The starting design is a helical minibinder of 93 residues that rests mainly its third and fourth helices against the target, a response regulatory domain-containing protein from Azospirillaceae.

Target sequence: MTTILIIDDSQLARNMVSGMVRGARPDWFIVTAKNADDALEKVNDVVPDVAIVDFNMPGMDGLNLSCALHERFPALDISILTANVQDSIRRKVTDKGFRFVEKPITQDKMRELLATIA

Starting binder: PTAEEIREITEQVFPILGRLLFEKGRAKGFSDGELERGARRFFRQEKNRRVFLEGVQAAVKERRSNPGDEAALRSFQLTVAEAFVDAIIDEMQ

At one end of the interface, binder Phe42, Asn48, Val51, Phe84 and Ala87 surround target Leu12. Binder helix 4 continues past target Asn15, Met16, Gly19 and Met20, while helix 3 reaches the target loop carrying Pro104 and Thr106.

All structures and binding outcomes here are computed, and none has been tested experimentally. Each step edits the incumbent, the best binder so far.

## Step 1: Position 54

Does changing glutamate 54 to histidine improve binding?

Result: No, it is a predicted regression. Glu54 only grazes target Lys103 and Pro104, and the histidine variant cannot be placed reliably on the target. Such light contacts do not explain the loss.

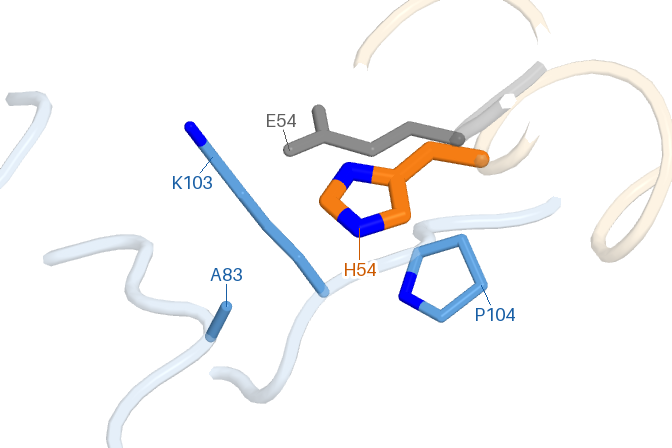
Glutamate 54 to histidine near target Ala83, Lys103 and Pro104, with the old side chain gray, the new one orange and target residues blue. Throughout, dashed lines are the polar contacts of just the one model drawn; the text goes by what most predictions agree on, which may be fewer bonds.

## Step 2: Positions 61 and 76

Do lysine 61 to leucine and phenylalanine 76 to methionine together tend to improve or spoil binding?

Result: They greatly improve predicted binding, and this variant becomes the incumbent. Leu61 keeps the lysine's contact with target Thr106 and adds target Pro104. Met76 lies against target Met20 and Thr106, as the phenylalanine did, but lacks its contact with target Gln107. Nonpolar, adaptable side chains may suit this patch, though neither edit can be credited alone.

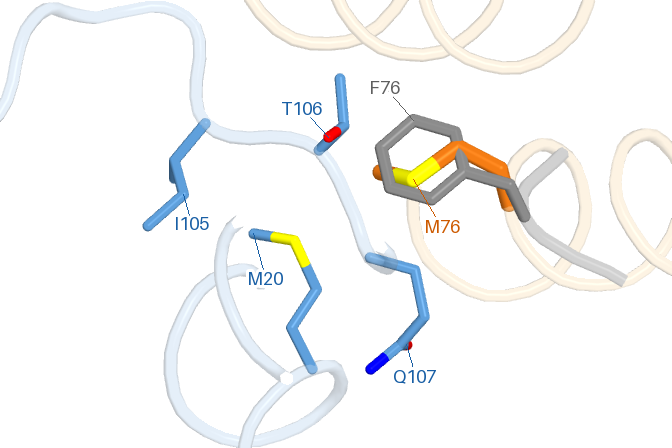
Phenylalanine 76 to methionine, with target Met20, Ile105, Thr106 and Gln107.

## Step 3: Position 55

Does glycine 55 to valine make a stronger binder than the incumbent, or a weaker one?

Result: A far weaker one, by prediction. Gly55 lightly touches target Met16, and valine leaves the binding arrangement uncertain. There is probably no room here for a branched side chain.

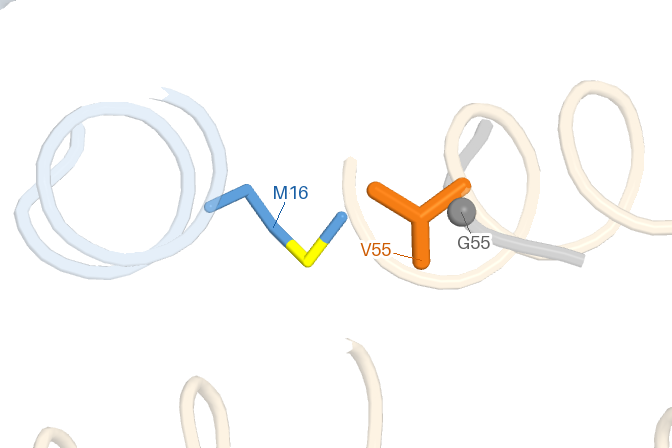
Glycine 55 to valine beside target Met16.

## Step 4: Position 79

Is threonine 79 to isoleucine an improvement?

Result: Yes, a predicted improvement, and it is carried forward. Thr79 rests on target Gly19, whereas Ile79 also reaches target Met16, Met20 and Gln107. Binder Ser75 gains a hydrogen bond to that glutamine too. The larger hydrocarbon side chain likely suits the greasy methionines better than a hydroxyl does.

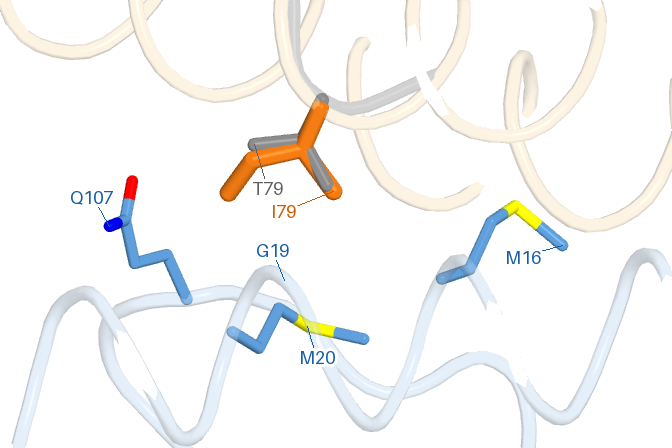
Threonine 79 to isoleucine among target Met16, Gly19, Met20 and Gln107.

## Step 5: Positions 58 and 75

Does pairing alanine 58 to leucine with serine 75 to tyrosine help or harm binding?

Result: It badly harms modelled binding. Binder position 58 shifts its contact from target Thr106 to Pro104. Tyr75 exchanges the serine's hydrogen bond to target Gln107 for bonds to the backbone of target Gly19 and Gly23, while binder Glu62 loses its bonds to the target backbone. Despite the new contacts, the combined bulk may unsettle the fit.

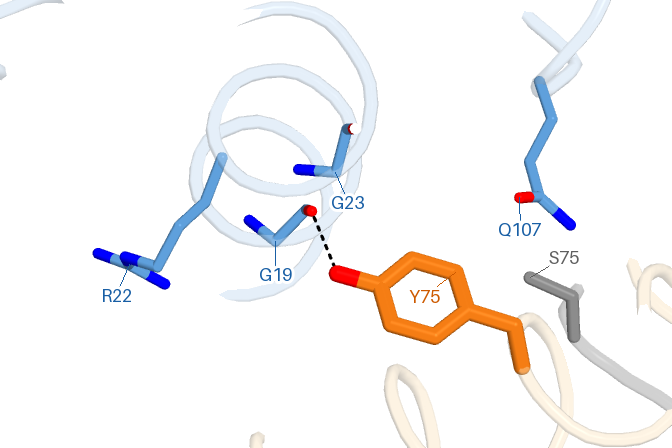
Serine 75 to tyrosine, with target Gly19, Arg22, Gly23 and Gln107.

## Step 6: Position 66

Is the binder stronger or weaker after changing asparagine 66 to arginine?

Result: Neither; predicted binding is about equal, so the incumbent stays. This loop residue trades a hydrogen bond with target Asp108 for a salt bridge. It also brings positive charge near target Arg111, which may offset any benefit.

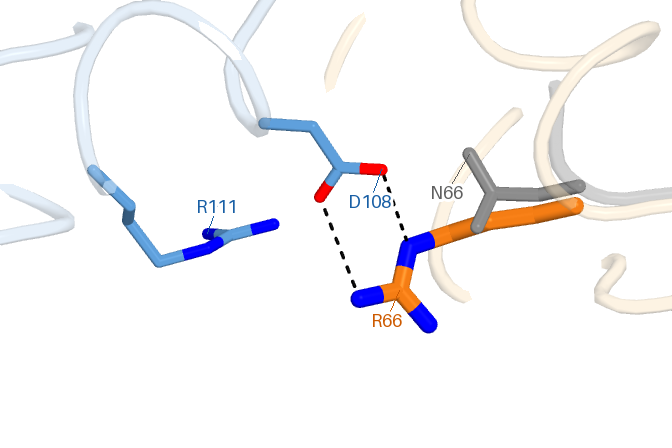
Asparagine 66 to arginine near target Asp108 and Arg111.

## Step 7: Position 84

Does phenylalanine 84 to alanine improve on the incumbent?

Result: Yes, by a large predicted margin, making this the new incumbent. Phe84 presses against target Leu12, which Ala84 hardly reaches. However, binder Phe52 now meets that leucine, and binder Lys47 forms a salt bridge and a backbone hydrogen bond with target Asp9. Removing the ring may relieve crowding and let helix 3 settle against the target.

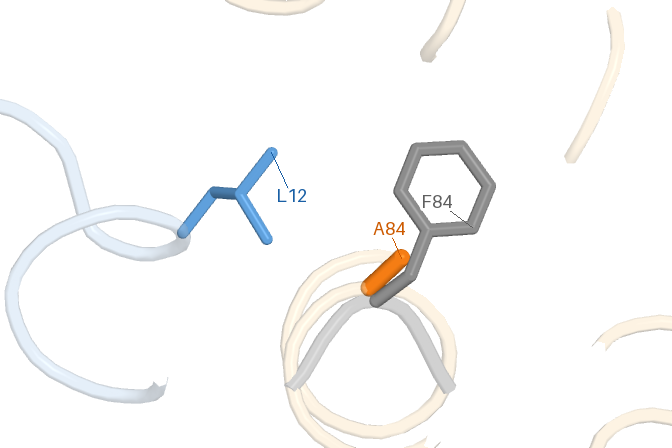
Phenylalanine 84 to alanine beside target Leu12.

## Step 8: Positions 54 and 58

Do glutamate 54 to aspartate and alanine 58 to isoleucine tend to improve or spoil binding?

Result: The pair is expected to spoil it. In the incumbent, Glu54 now forms a salt bridge with target Lys103, which the shorter aspartate loses. Ile58 adds contact with target Pro104, but binder Lys47 and Phe52 let go of target Asp9 and Leu12. Either edit, or both, could be responsible.

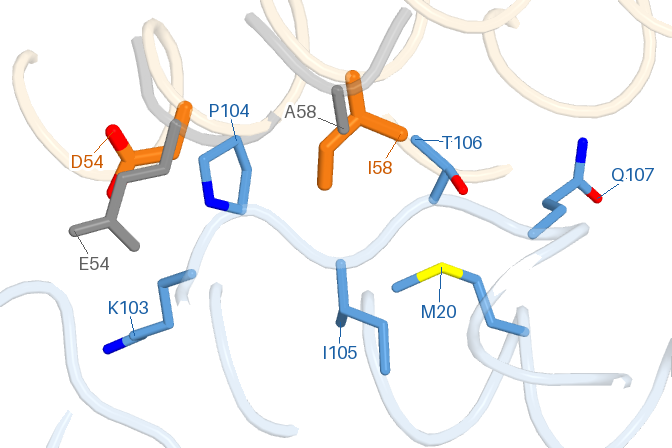
Glutamate 54 to aspartate and alanine 58 to isoleucine, with target Met20 and Lys103 through Gln107.

## Step 9: Positions 83 and 87

With alanine 83 to glutamate and alanine 87 to glutamine, is the binder stronger or weaker?

Result: Much weaker, as modelled. Glu83 still touches target Asn15 and Met16 but loses the alanine's backbone hydrogen bond to the former. Gln87 bonds to the backbone of target Leu12 instead of nestling against the residue, and binder Phe42 and Phe52 also lose that leucine. The longer polar side chains may wedge the surfaces apart.

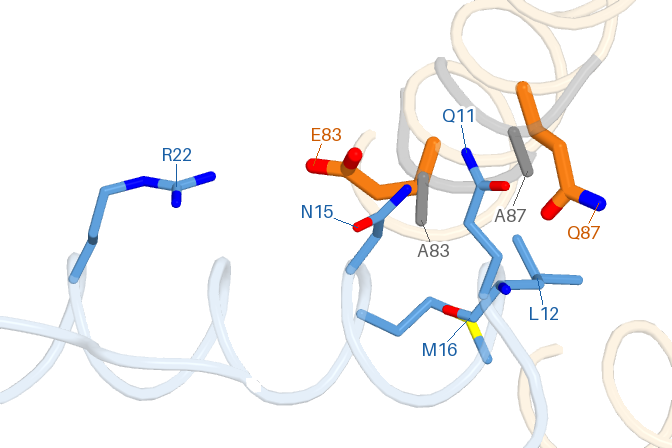
Alanine 83 to glutamate and alanine 87 to glutamine, with target Gln11, Leu12, Asn15 and Met16.

## Step 10: Position 48

Does asparagine 48 to aspartate represent an improvement?

Result: No; computed binding is neither better nor worse. Both residues only brush target Leu12, so the added charge probably has little to act on.

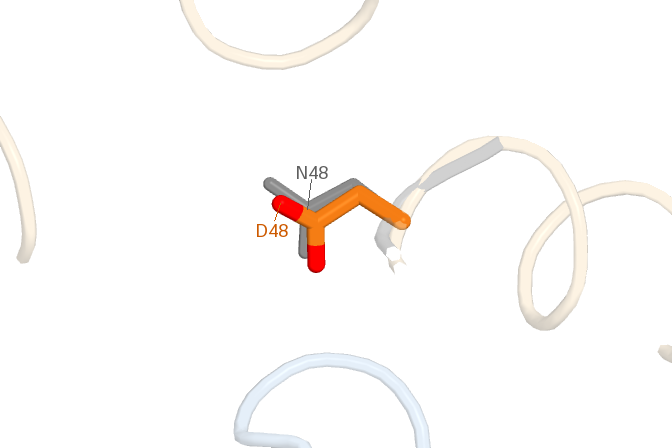
Asparagine 48 to aspartate, with no target residue close enough to draw.

## Step 11: Position 66

Does asparagine 66 to aspartate help or hurt binding?

Result: It seems to do neither in the predictions. The hydrogen bond to target Asp108 disappears and Asp66 finds no lasting partner on the target, suggesting that this bond contributes little.

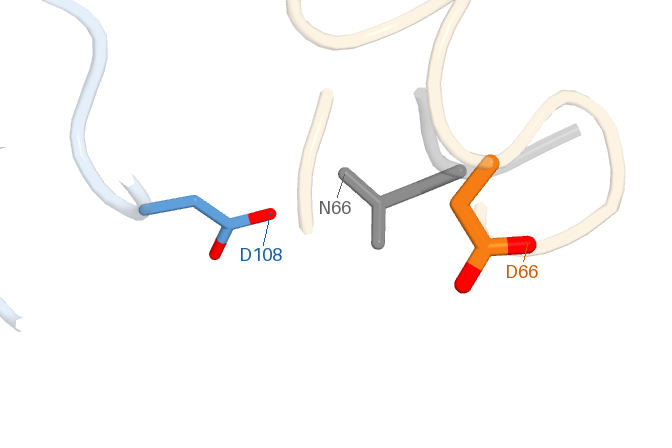
Asparagine 66 to aspartate near target Asp108.

## Step 12: Positions 76 and 83

Which better describes the variant with methionine 76 to aspartate and alanine 83 to glutamine: stronger or weaker?

Result: Far weaker by prediction, with no dependable placement on the target. In the incumbent, Met76 covers target Met20, Thr106 and Gln107, while Ala83 fits against target Asn15 and Met16. Burying a charge at the first site or crowding the second could each be costly.

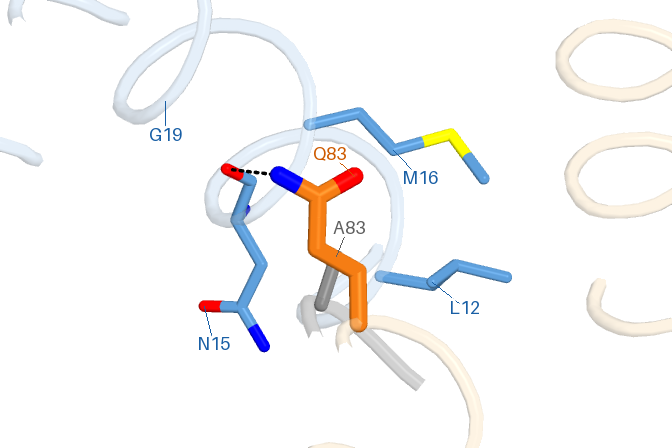
Alanine 83 to glutamine, with target Leu12, Asn15, Met16 and Gly19.

## Step 13: Position 54

Is glutamate 54 to leucine an improvement?

Result: No; predicted binding stays about level. Leucine gives up the salt bridge to target Lys103 but lies against that lysine and target Pro104. Nonpolar contact may make up for the lost charge pair.

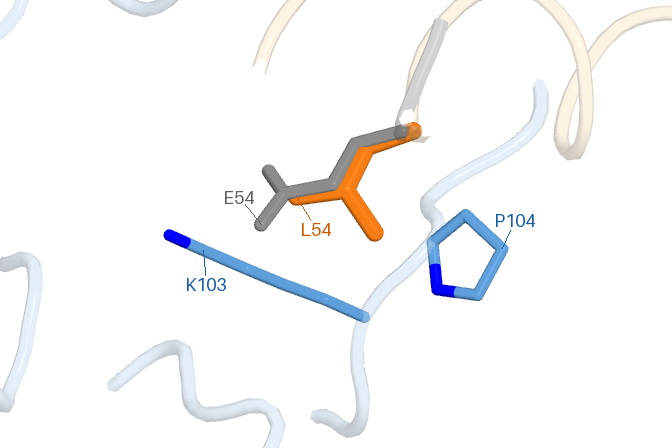
Glutamate 54 to leucine beside target Lys103 and Pro104.

## Step 14: Position 66

Does asparagine 66 to lysine tend to improve or spoil binding?

Result: It is predicted to do neither. Like arginine, lysine replaces the hydrogen bond to target Asp108 with a salt bridge while approaching the positive target Arg111. With either charge tolerated, this position appears to matter little.

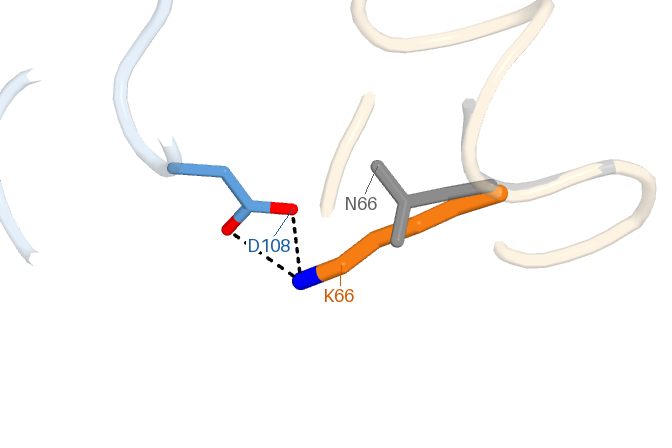
Asparagine 66 to lysine near target Asp108.

## Step 15: Position 83

Does alanine 83 to leucine give a stronger binder or a weaker one?

Result: A much weaker one, as computed. Alanine's close fit against target Asn15 and Met16 gives way to a complex that cannot be modelled with confidence. Leucine is nonpolar and is the only edit here, so size is the likely problem, consistent with the glutamate and glutamine variants.

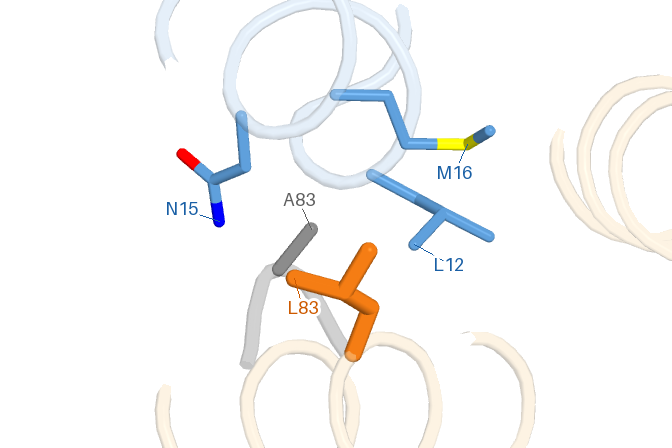
Alanine 83 to leucine, with target Leu12, Asn15 and Met16.

## Step 16: Position 65

Does serine 65 to glycine improve binding?

Result: No; expected binding is essentially unchanged. Serine only skims target Asp108 and glycine makes no consistent contact, so there seems little to lose.

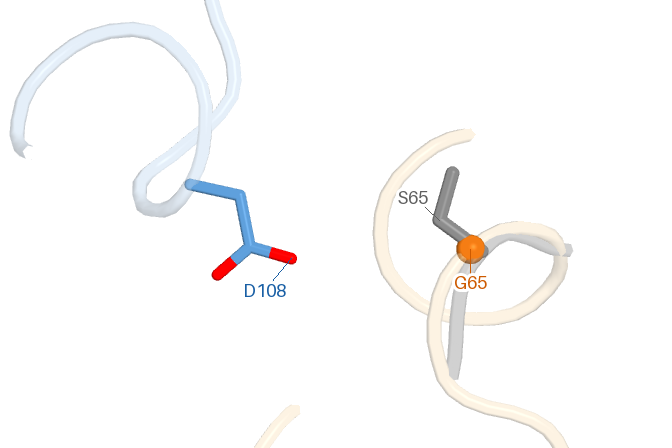
Serine 65 to glycine near target Asp108.

## Step 17: Positions 62 and 86

Do glutamate 62 to asparagine and aspartate 86 to leucine help or harm binding?

Result: Together they seem to do neither to modelled binding. Asn62 touches target Thr106 and removes a negative charge near target Asp108, but loses the glutamate's hydrogen bond to the backbone of target Gln107. These effects may cancel. Binder position 86 scarcely reaches target Asn15 with either side chain.

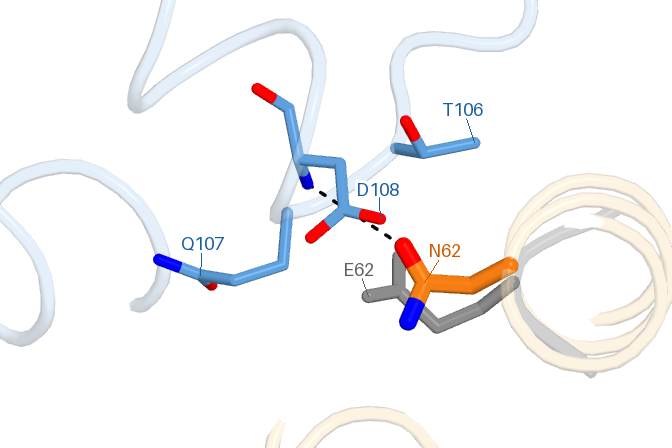
Glutamate 62 to asparagine, with target Thr106, Gln107 and Asp108.

## What this target wants

The best design is the incumbent from step 7, predicted to bind far better than the start. It carries lysine 61 to leucine, phenylalanine 76 to methionine, threonine 79 to isoleucine and phenylalanine 84 to alanine.

Final binder: PTAEEIREITEQVFPILGRLLFEKGRAKGFSDGELERGARRFFRQEKNRRVFLEGVQAAVLERRSNPGDEAALRSMQLIVAEAAVDAIIDEMQ

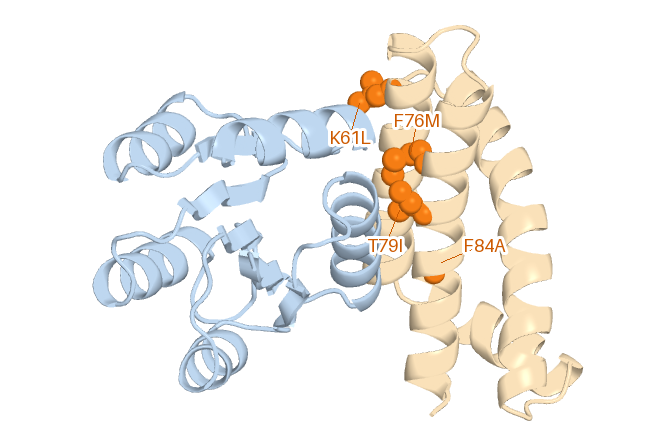
The final complex, with the target pale blue, the binder pale orange and side chains that differ from the start as orange spheres.

The predictions favor nonpolar cover for three target patches. Binder Phe42, Val51, Phe52 and Ala87 enclose target Leu12; binder Met76, Ile79 and Val80 cover the target's Met16 and Met20 patch; and binder Leu61 meets target Pro104. Around them, binder Lys47 and Glu54 pair with target Asp9 and Lys103, although leucine serves about as well at 54. The edits tried at binder positions 48, 62, 65, 66 and 86 make little predicted difference.

The predictions also favor small residues where the surfaces come close: glycine at binder position 55 and alanine at 83 and 84. They argue against histidine at 54 and, less certainly because those edits come in pairs, against bulk at 58, 75 and 87 or a negative charge at 76.